# Fitting a nanobody to the helices of a sigma factor

How does a protein grip a surface where greasy side chains lie among acids? That was the problem posed by this helical site on a Bacillales sigma factor. Covering hydrocarbon is generally rewarding, but stripping water from a carboxylate is costly unless another polar partner takes its place.

The target sequence: MDNDILVKKAQKGDGEAFIQLIRQYELILYRTAKQLGLKDEDIADLLQETVMTAFEKVNTLKKGQYFNTWICRILLNNCYRFMKKNKPLATMDETVLNNLSHQDFLTLELDEALTV

The starting nanobody: QVQLVESGGGLVQAGGSLRLSCAVSGRTSSIYVVGWFRQAPGKEREFVAGILLRSGRTYVADSAKGRFTISRDNAKNSVYLQMDSLKPEDTALYYCAATAERFLVVVGLPIGYDYWGQGTQVTVSS

Predicted complex (target, then binder):
């Protein structure tokens, strides 16, 4: 089934459609978080938080074809926020610090996906 | 392979309190999310509260905020729902539900939960 169709159903409150969408991306989301060096127990919670945020905000996604990019960015934002709270700044590398400073940029990218 | 048993229901006067328990047995190490749902006669099953077992993060339905508290005891493999300031409209059959393995759910939606208990009746008299 086309992601665009499932997104439209989810935006109308169809929980089954939303579950179908997020289950297509479970492995990708897990791998993305794992590549950041996060532990499995933290990944499980961050994935669940990402799903909850996505469900709350799916009405703001204007083009269903961008669902993959959209939910991955929510995950990355949650992961970076978690890492900021749980890593001393002295041990963060420059890439991690730069990504934390781009939190408003991620919001702008989500807004651009919503307008496109 | 996972069993959920609710207890602690009963008859209570309005304004009273009850504490529901959900005992989880079987392959409990694979459980990530536990939720409490309720169903009154003639109504759809509705979300009450949920908890992420590893972090302890909780979610509470608007109808229960400030009155109900969900908590966990990982040593006893149990999840509790403390219900205070009970109202007649809280009368329902209360179910606990859980996900096993890595299946993601929307905590407030019953779809996606793999395991369900048989329920415990809560009756609030005026």
């Amino acid at each position: 089934m086309d992601n665009d169709i499932l997104v439209k159903k989810a935006q109308k409150g169809d929980g089954e459609a939303f579950i179908q969408l997020i289950r297509q991306y479970e492995l990708i989301l897990y791998r993305t978080a794992k590549q950041l060096g996060l532990k499995d127990e933290d990944i499980a919670d961050l994935l669940q938080e990402t799903v909850m945020t996505a469900f709350e905000k799916v009405n703001t996604l204007k083009k269903g074809q961008y669902f993959n990019t959209w939910i991955c960015r929510i995950l990355l934002n949650n992961c970076y926020r978690f890492m900021k709270k749980n890593k001393p700044l002295a041990t963060m590398d420059e890439t991690v610090l730069n990504n934390l400073s781009h939190q408003d940029f991620l919001t702008l990218e989500l807004d651009e996906a919503l307008t496109v | 392979q996972v069993q959920l048993v609710e207890s602690g229901g009963g008859l209570v006067q309005a304004g009273g309190s009850l504490r529901l328990s959900c005992a989880v047995s079987g392959r409990t190490s694979s459980i990530y999310v536990v939720g409490w749902f309720r169903q009154a006669p003639g109504k759809e099953r509705e979300f009450v509260a949920g908890i992420l077992l590893r972090s302890g993060r909780t979610y509470v339905a608007d109808s229960a905020k400030g009155r109900f508290t969900i908590s966990r005891d990982n040593a006893k493999n149990s999840v509790y729902l403390q219900m205070d300031s009970l109202k007649p409209e809280d009368t329902a059959l209360y179910y606990c539900a859980a996900t096993a393995e890595r299946f993601l759910v929307v905590v407030g939606l019953p779809i996606g939960y793999d395991y369900w208990g048989q329920g415990t009746q809560v009756t609030v008299s005026s």

All structures and binding outcomes here were computed, and none was measured. Residues are numbered sequentially along each chain, without antibody numbering conventions.

At the start, the binder's CDR3 loop lay across target F18, I22, V51, M52 and F55, while CDR2 faced the target acids E41, D45 and E49. Each mutant was built on the best design so far, the current lead, and compared with it.

## 1. F103I+G108P

The calculation favored F103I+G108P, which became the current lead. In CDR3, isoleucine only grazed target R23, where phenylalanine had rested, while proline reached target M52, which glycine had not. Binder R54 also gained salt bridges to target D42 and D45. Proline may have stiffened the loop, though neither edit was tested alone here.

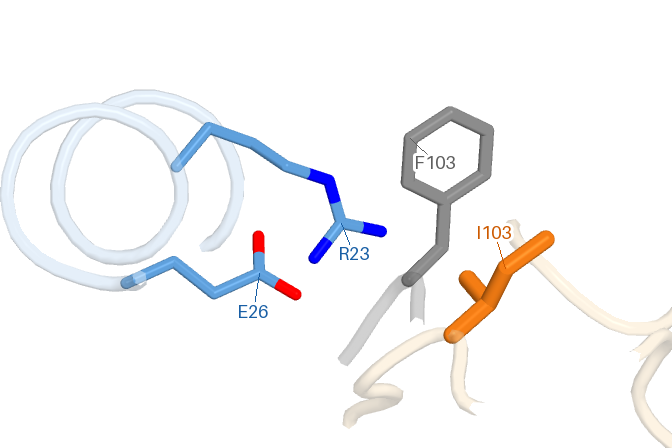
F103I near target R23 and E26, with the old side chain gray, the new one orange and target residues blue. Here and below, any dashes link polar atoms that lie close in one sampled model; a bond that most other predictions lack is treated as absent in the text.

## 2. Y32V+I103Y

Y32V+I103Y was expected to hurt binding and was dropped. Valine in CDR1 lost the tyrosine's contact with target A44, and the new ring at 103 merely brushed target E26 and Q48. Binder L104 also lost a backbone hydrogen bond to target R23.

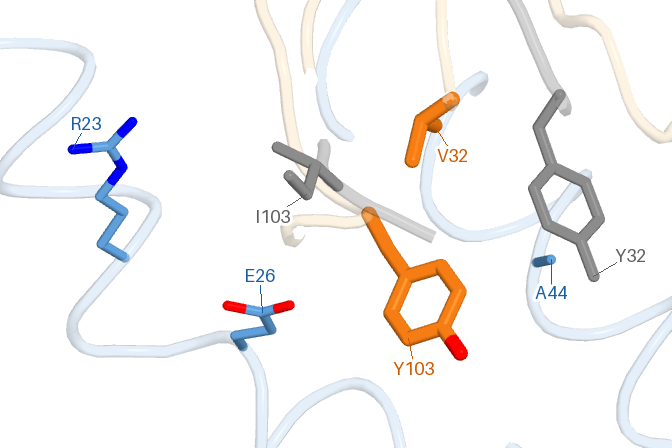
I103Y and Y32V with target R23, E26 and A44.

## 3. Y32N+L104S+I111E

Y32N+L104S+I111E was favored by the calculation and carried forward. Serine gave up much of leucine's hydrophobic contact but hydrogen-bonded to target E26, and binder I103 settled against target E26 and L47. Satisfying that acid plausibly outweighed two apparent drawbacks: N32 lost target A44, and E111 put a negative charge beside target E16.

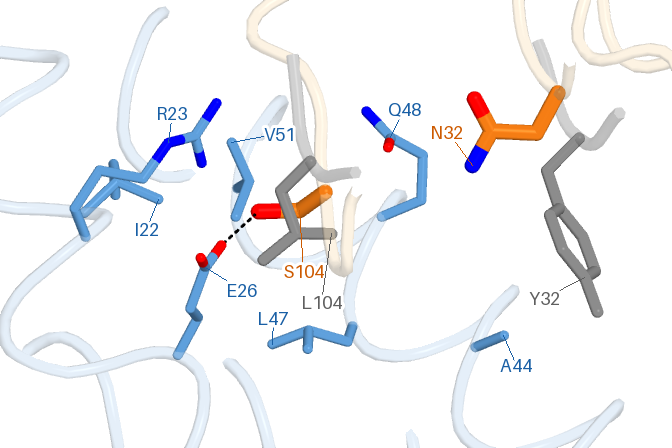
L104S and Y32N with target I22, R23, E26, A44, L47, Q48 and V51.

## 4. S104L+V106A

The calculation disfavored S104L+V106A, so the current lead stayed. Leucine covered target L47 and V51 but could not supply serine's side-chain hydrogen bond to E26. Alanine still touched target F18 and F55, with less hydrocarbon to offer than valine. Either edit could have been responsible.

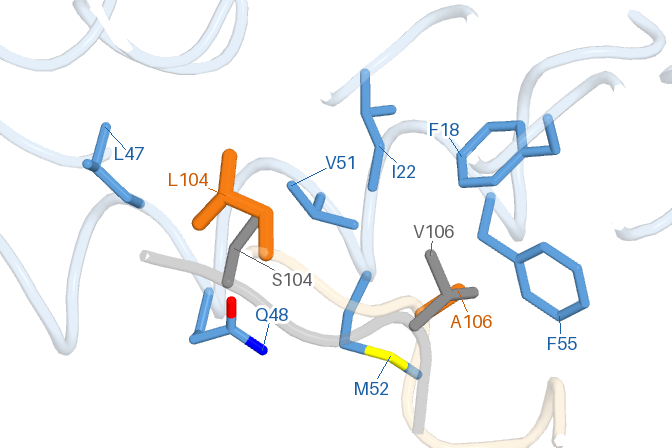
S104L and V106A with target F18, I22, L47, Q48, V51, M52 and F55.

## 5. Y59K+I103N

Y59K+I103N was expected to hurt and was set aside. In CDR2, lysine kept little of tyrosine's contact with target M52. Asparagine abandoned target E26, L27 and L47, and the binder shifted. Both edits put more polar groups where nonpolar surfaces had met, a plausible cost.

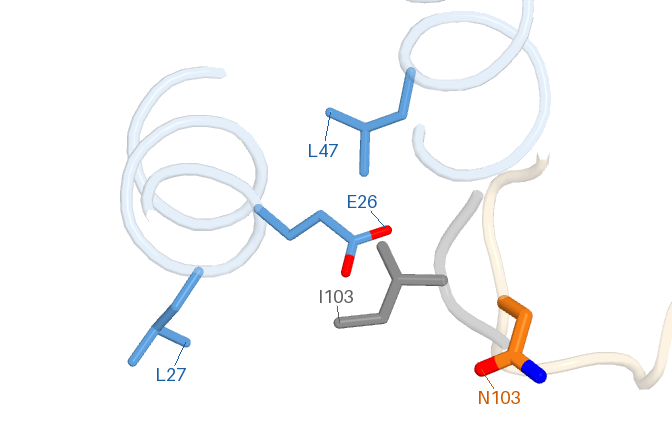
I103N with target E26, L27 and L47.

## 6. Y59R

Y59R alone was strongly disfavored by the calculation. Arginine kept contact with target M52 and added a salt bridge to target E56, while binder I103 lost target L47. Those contacts hardly explain so large a setback. Perhaps an aromatic ring suited methionine better than a flexible, charged chain did.

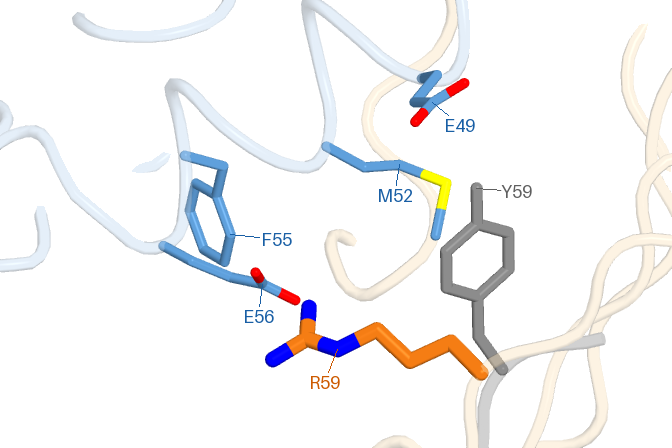
Y59R with target E49, M52, F55 and E56.

## 7. G112A

G112A was expected to help and joined the current lead. Like glycine, alanine only skimmed target I19, so the contacts offered no explanation. Its methyl group may have restricted the CDR3 backbone in a useful way.

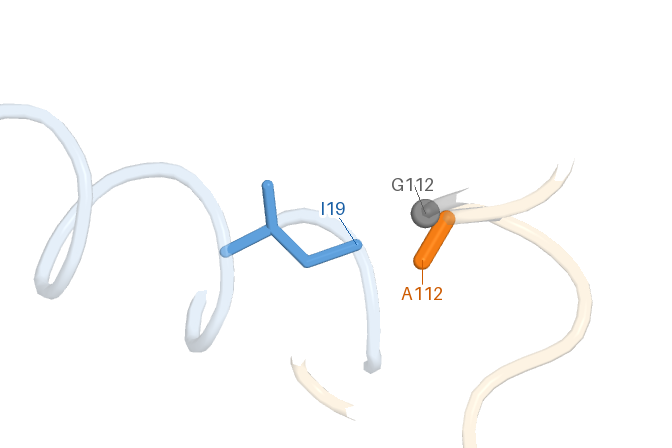
G112A beside target I19.

## 8. L53W+T99V+V107I

The calculation favored L53W+T99V+V107I, and all three edits were kept. Positions 53 and 99 had no persistent target contact before or after. Isoleucine 107 retained target M52 and extended to Q48, while binder V106 gained target I19. A closer fit of CDR3 was one possible reason, but indirect effects from the other edits could not be excluded.

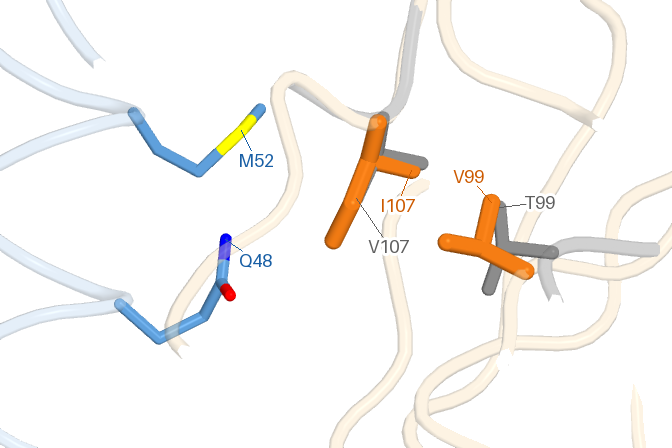
V107I and T99V with target Q48 and M52.

## 9. V106T+L109M

V106T+L109M was expected to hurt considerably. Both CDR3 positions lost target I19, and binder S104 lost its backbone hydrogen bond to target R23. Threonine resembles valine in shape, but it brought a hydroxyl up against target F18 and F55, which probably compensated it poorly for lost water.

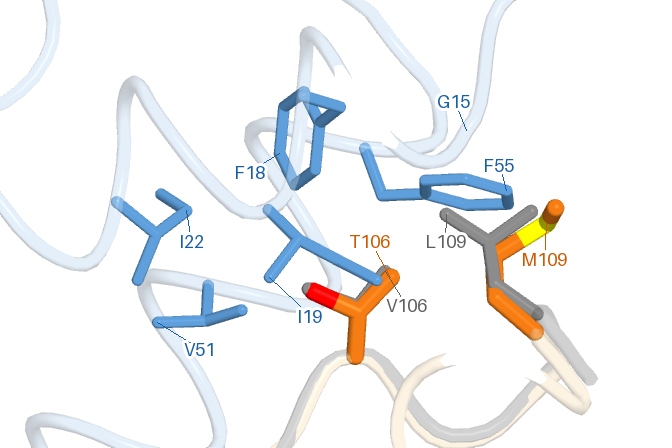
V106T and L109M with target G15, F18, I19, I22, V51 and F55.

## 10. S55G+A112R

S55G+A112R was heavily disfavored by the calculation. Glycine in CDR2 gained a backbone hydrogen bond to target D45, and arginine formed a salt bridge with target E16. However, that arginine also approached the positive target R23, and binder I103 and S104 lost contact with target E26 and L47, respectively. The new polar bonds apparently did not repay the disturbance.

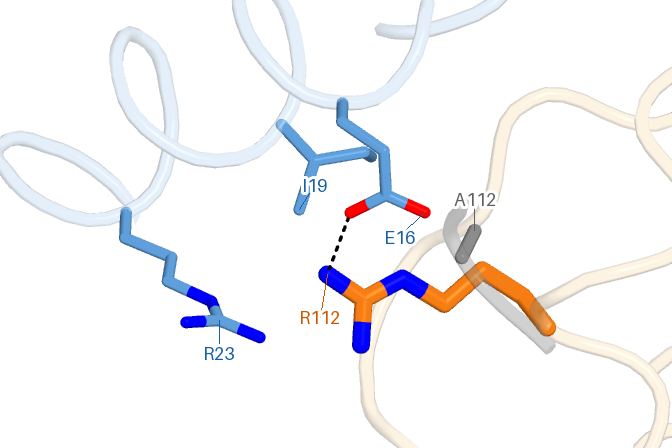
A112R with target E16, I19 and R23.

## 11. S104L

On its own, S104L was expected to hurt badly. Serine had hydrogen-bonded to target E26 through its side chain, and to R23 and E26 through its backbone. Leucine exchanged those bonds for wider contact, including target I22 and V51. This isolated reversal suggested that polar pairing mattered more here than hydrophobic coverage.

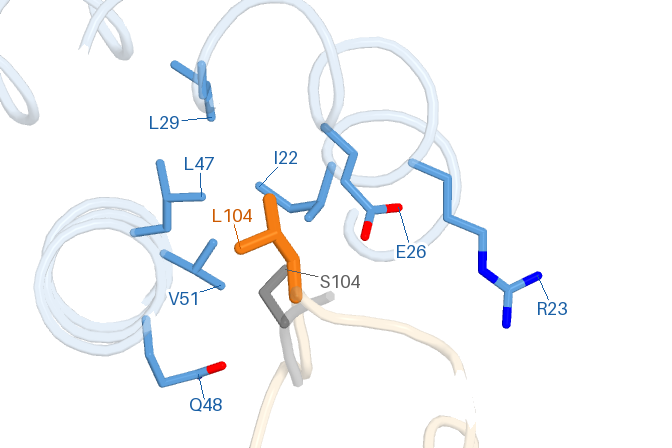
S104L with target I22, R23, E26, L29, L47, Q48 and V51.

## 12. I103F

The calculation strongly disfavored I103F. The ring kept target E26 and reached Y30 and L47 as well, yet neighboring binder S104 lost its backbone hydrogen bond to target R23. The extra bulk may have pulled the loop out of its preferred position.

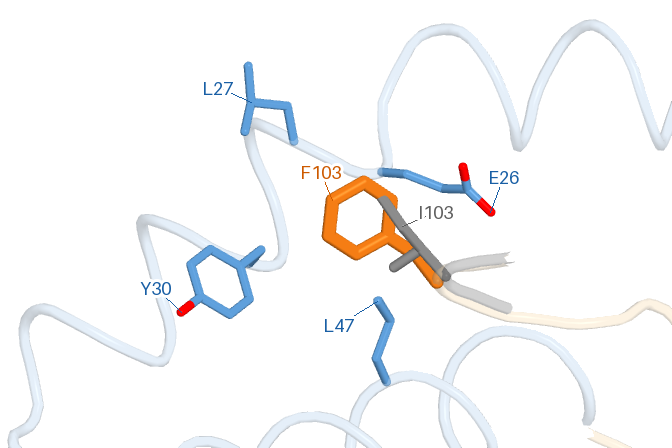
I103F with target E26, L27, Y30 and L47.

## 13. L52F+S55D+A112Y

L52F+S55D+A112Y was expected to hurt greatly. Tyrosine gained firmer contact with target I19, but phenylalanine lost leucine's hold on target Q48, and aspartate made no lasting contact. The binder shifted, with its S104 leaving target R23 and L47. Repulsion from target D45, which the old serine had grazed, may have contributed.

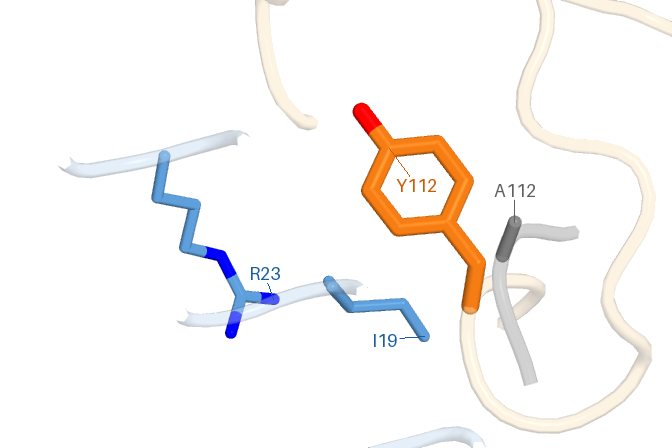
A112Y with target I19 and R23.

## 14. Y59M+V106L+L109S

Y59M+V106L+L109S was also sharply disfavored by the calculation. Methionine scarcely reached target M52. Leucine 106 left target F18, I19 and F55 for M52, and serine 109 lost the target altogether. In the shifted complex, binder S104 also lost hydrogen bonds to target R23 and E26, so both the polar and the nonpolar grip had loosened.

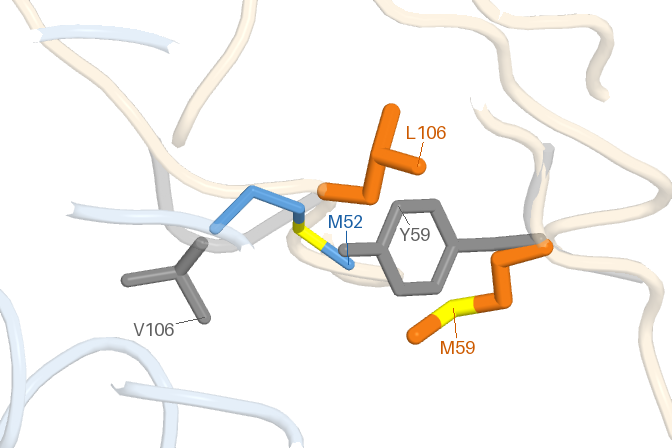
V106L and Y59M near target M52, with the old binder laid onto the new pose.

## 15. L52F+S104N+L109Y

A large loss was expected from L52F+S104N+L109Y. Asparagine still hydrogen-bonded to target E26 but lacked serine's contacts with R23 and L47. Tyrosine traded target I19 for F18, and phenylalanine only brushed target Q48. The binder moved, and its V105 lost a backbone hydrogen bond to Q48. Pairing with E26 was not enough to rescue this mutant.

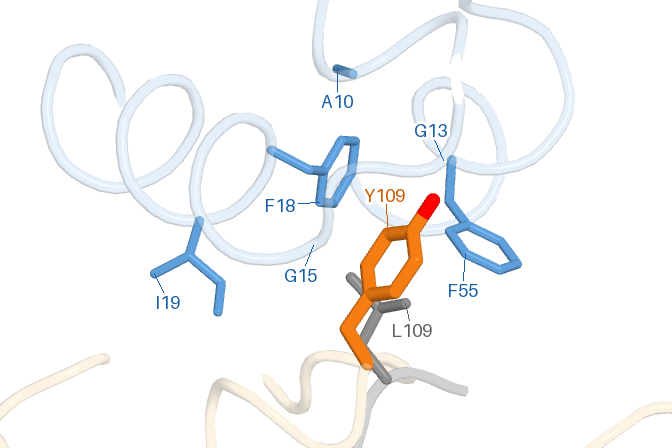
L109Y with target A10, G13, G15, F18, I19 and F55.

## 16. V106W+P108F

The calculation strongly disfavored V106W+P108F. Valine and proline had fitted against target F18, I19, M52 and F55. With large aromatics in their place, no reliable binding arrangement emerged, so new contacts could not be interpreted. Crowding was a reasonable guess.

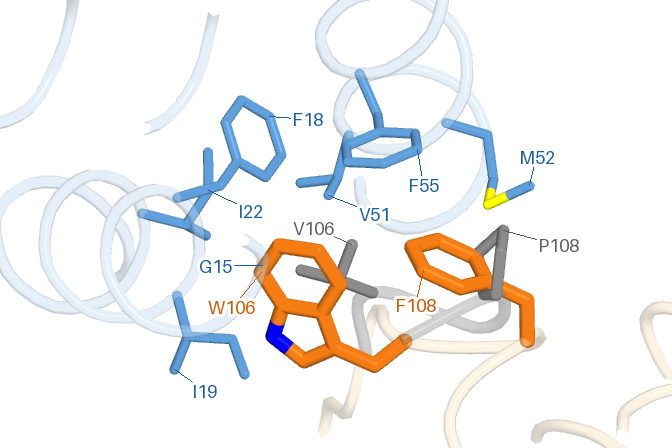
V106W and P108F with target G15, F18, I19, I22, V51, M52 and F55.

## 17. I103M+S104H+V105N

I103M+S104H+V105N was expected to hurt substantially. Methionine reached target Y30, and asparagine preserved the backbone hydrogen bond to target Q48. Histidine lay against target I22, E26 and V51 but made none of serine's hydrogen bonds, a likely cost that echoed leucine at this position.

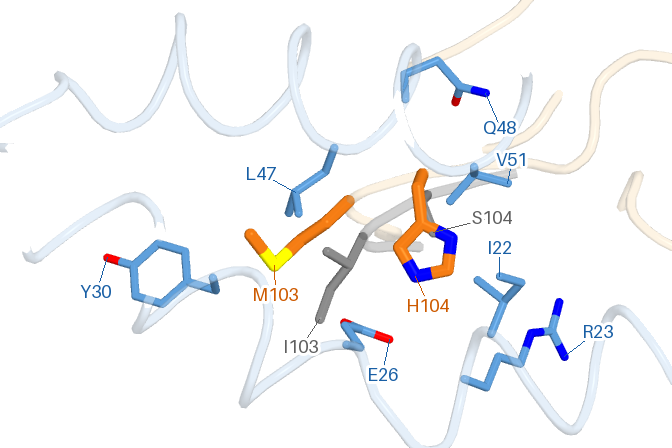
S104H and I103M with target I22, R23, E26, Y30, L47, Q48 and V51.

## What this target wants

The best design was mutant 8, carrying Y32N+L53W+T99V+F103I+L104S+V107I+G108P+I111E+G112A. The calculation favored it far above the start and modelled its interface with confidence.

Its sequence: QVQLVESGGGLVQAGGSLRLSCAVSGRTSSINVVGWFRQAPGKEREFVAGILWRSGRTYVADSAKGRFTISRDNAKNSVYLQMDSLKPEDTALYYCAAVAERISVVIPLPEAYDYWGQGTQVTVSS

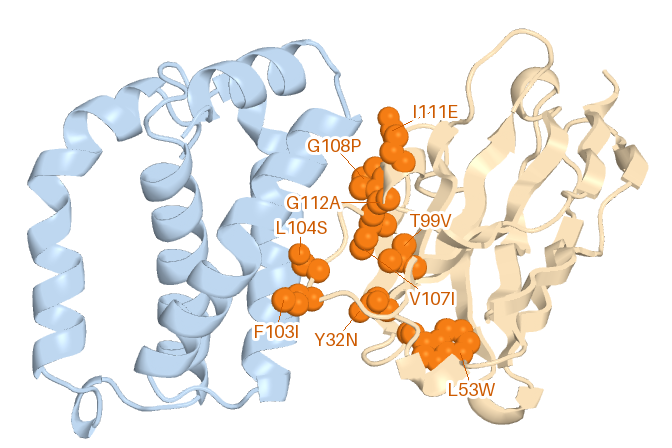
The final complex, with the target pale blue, the binder pale orange and side chains that differ from the start as orange spheres.

The predictions favored an interface carried by CDR3, combining a small polar anchor with compact hydrophobic side chains. The anchor was binder S104, hydrogen-bonded to target R23 and E26, with isoleucine preferred beside it at 103 and the backbone of V105 bonded to target Q48. Binder V106, I107, P108 and L109 together covered target F18, I19, M52 and F55, although their individual contributions were not isolated. Alanine was preferred at 112, and in CDR2 the best design kept L52 against target Q48 and Y59 against target M52.

The predictions argued against larger residues at 104, aromatics at 103, and either polar or very bulky replacements across 106 to 109. They also discouraged chasing the target's acids with arginine at 59 or 112: mutants with those new salt bridges were expected to bind much less well.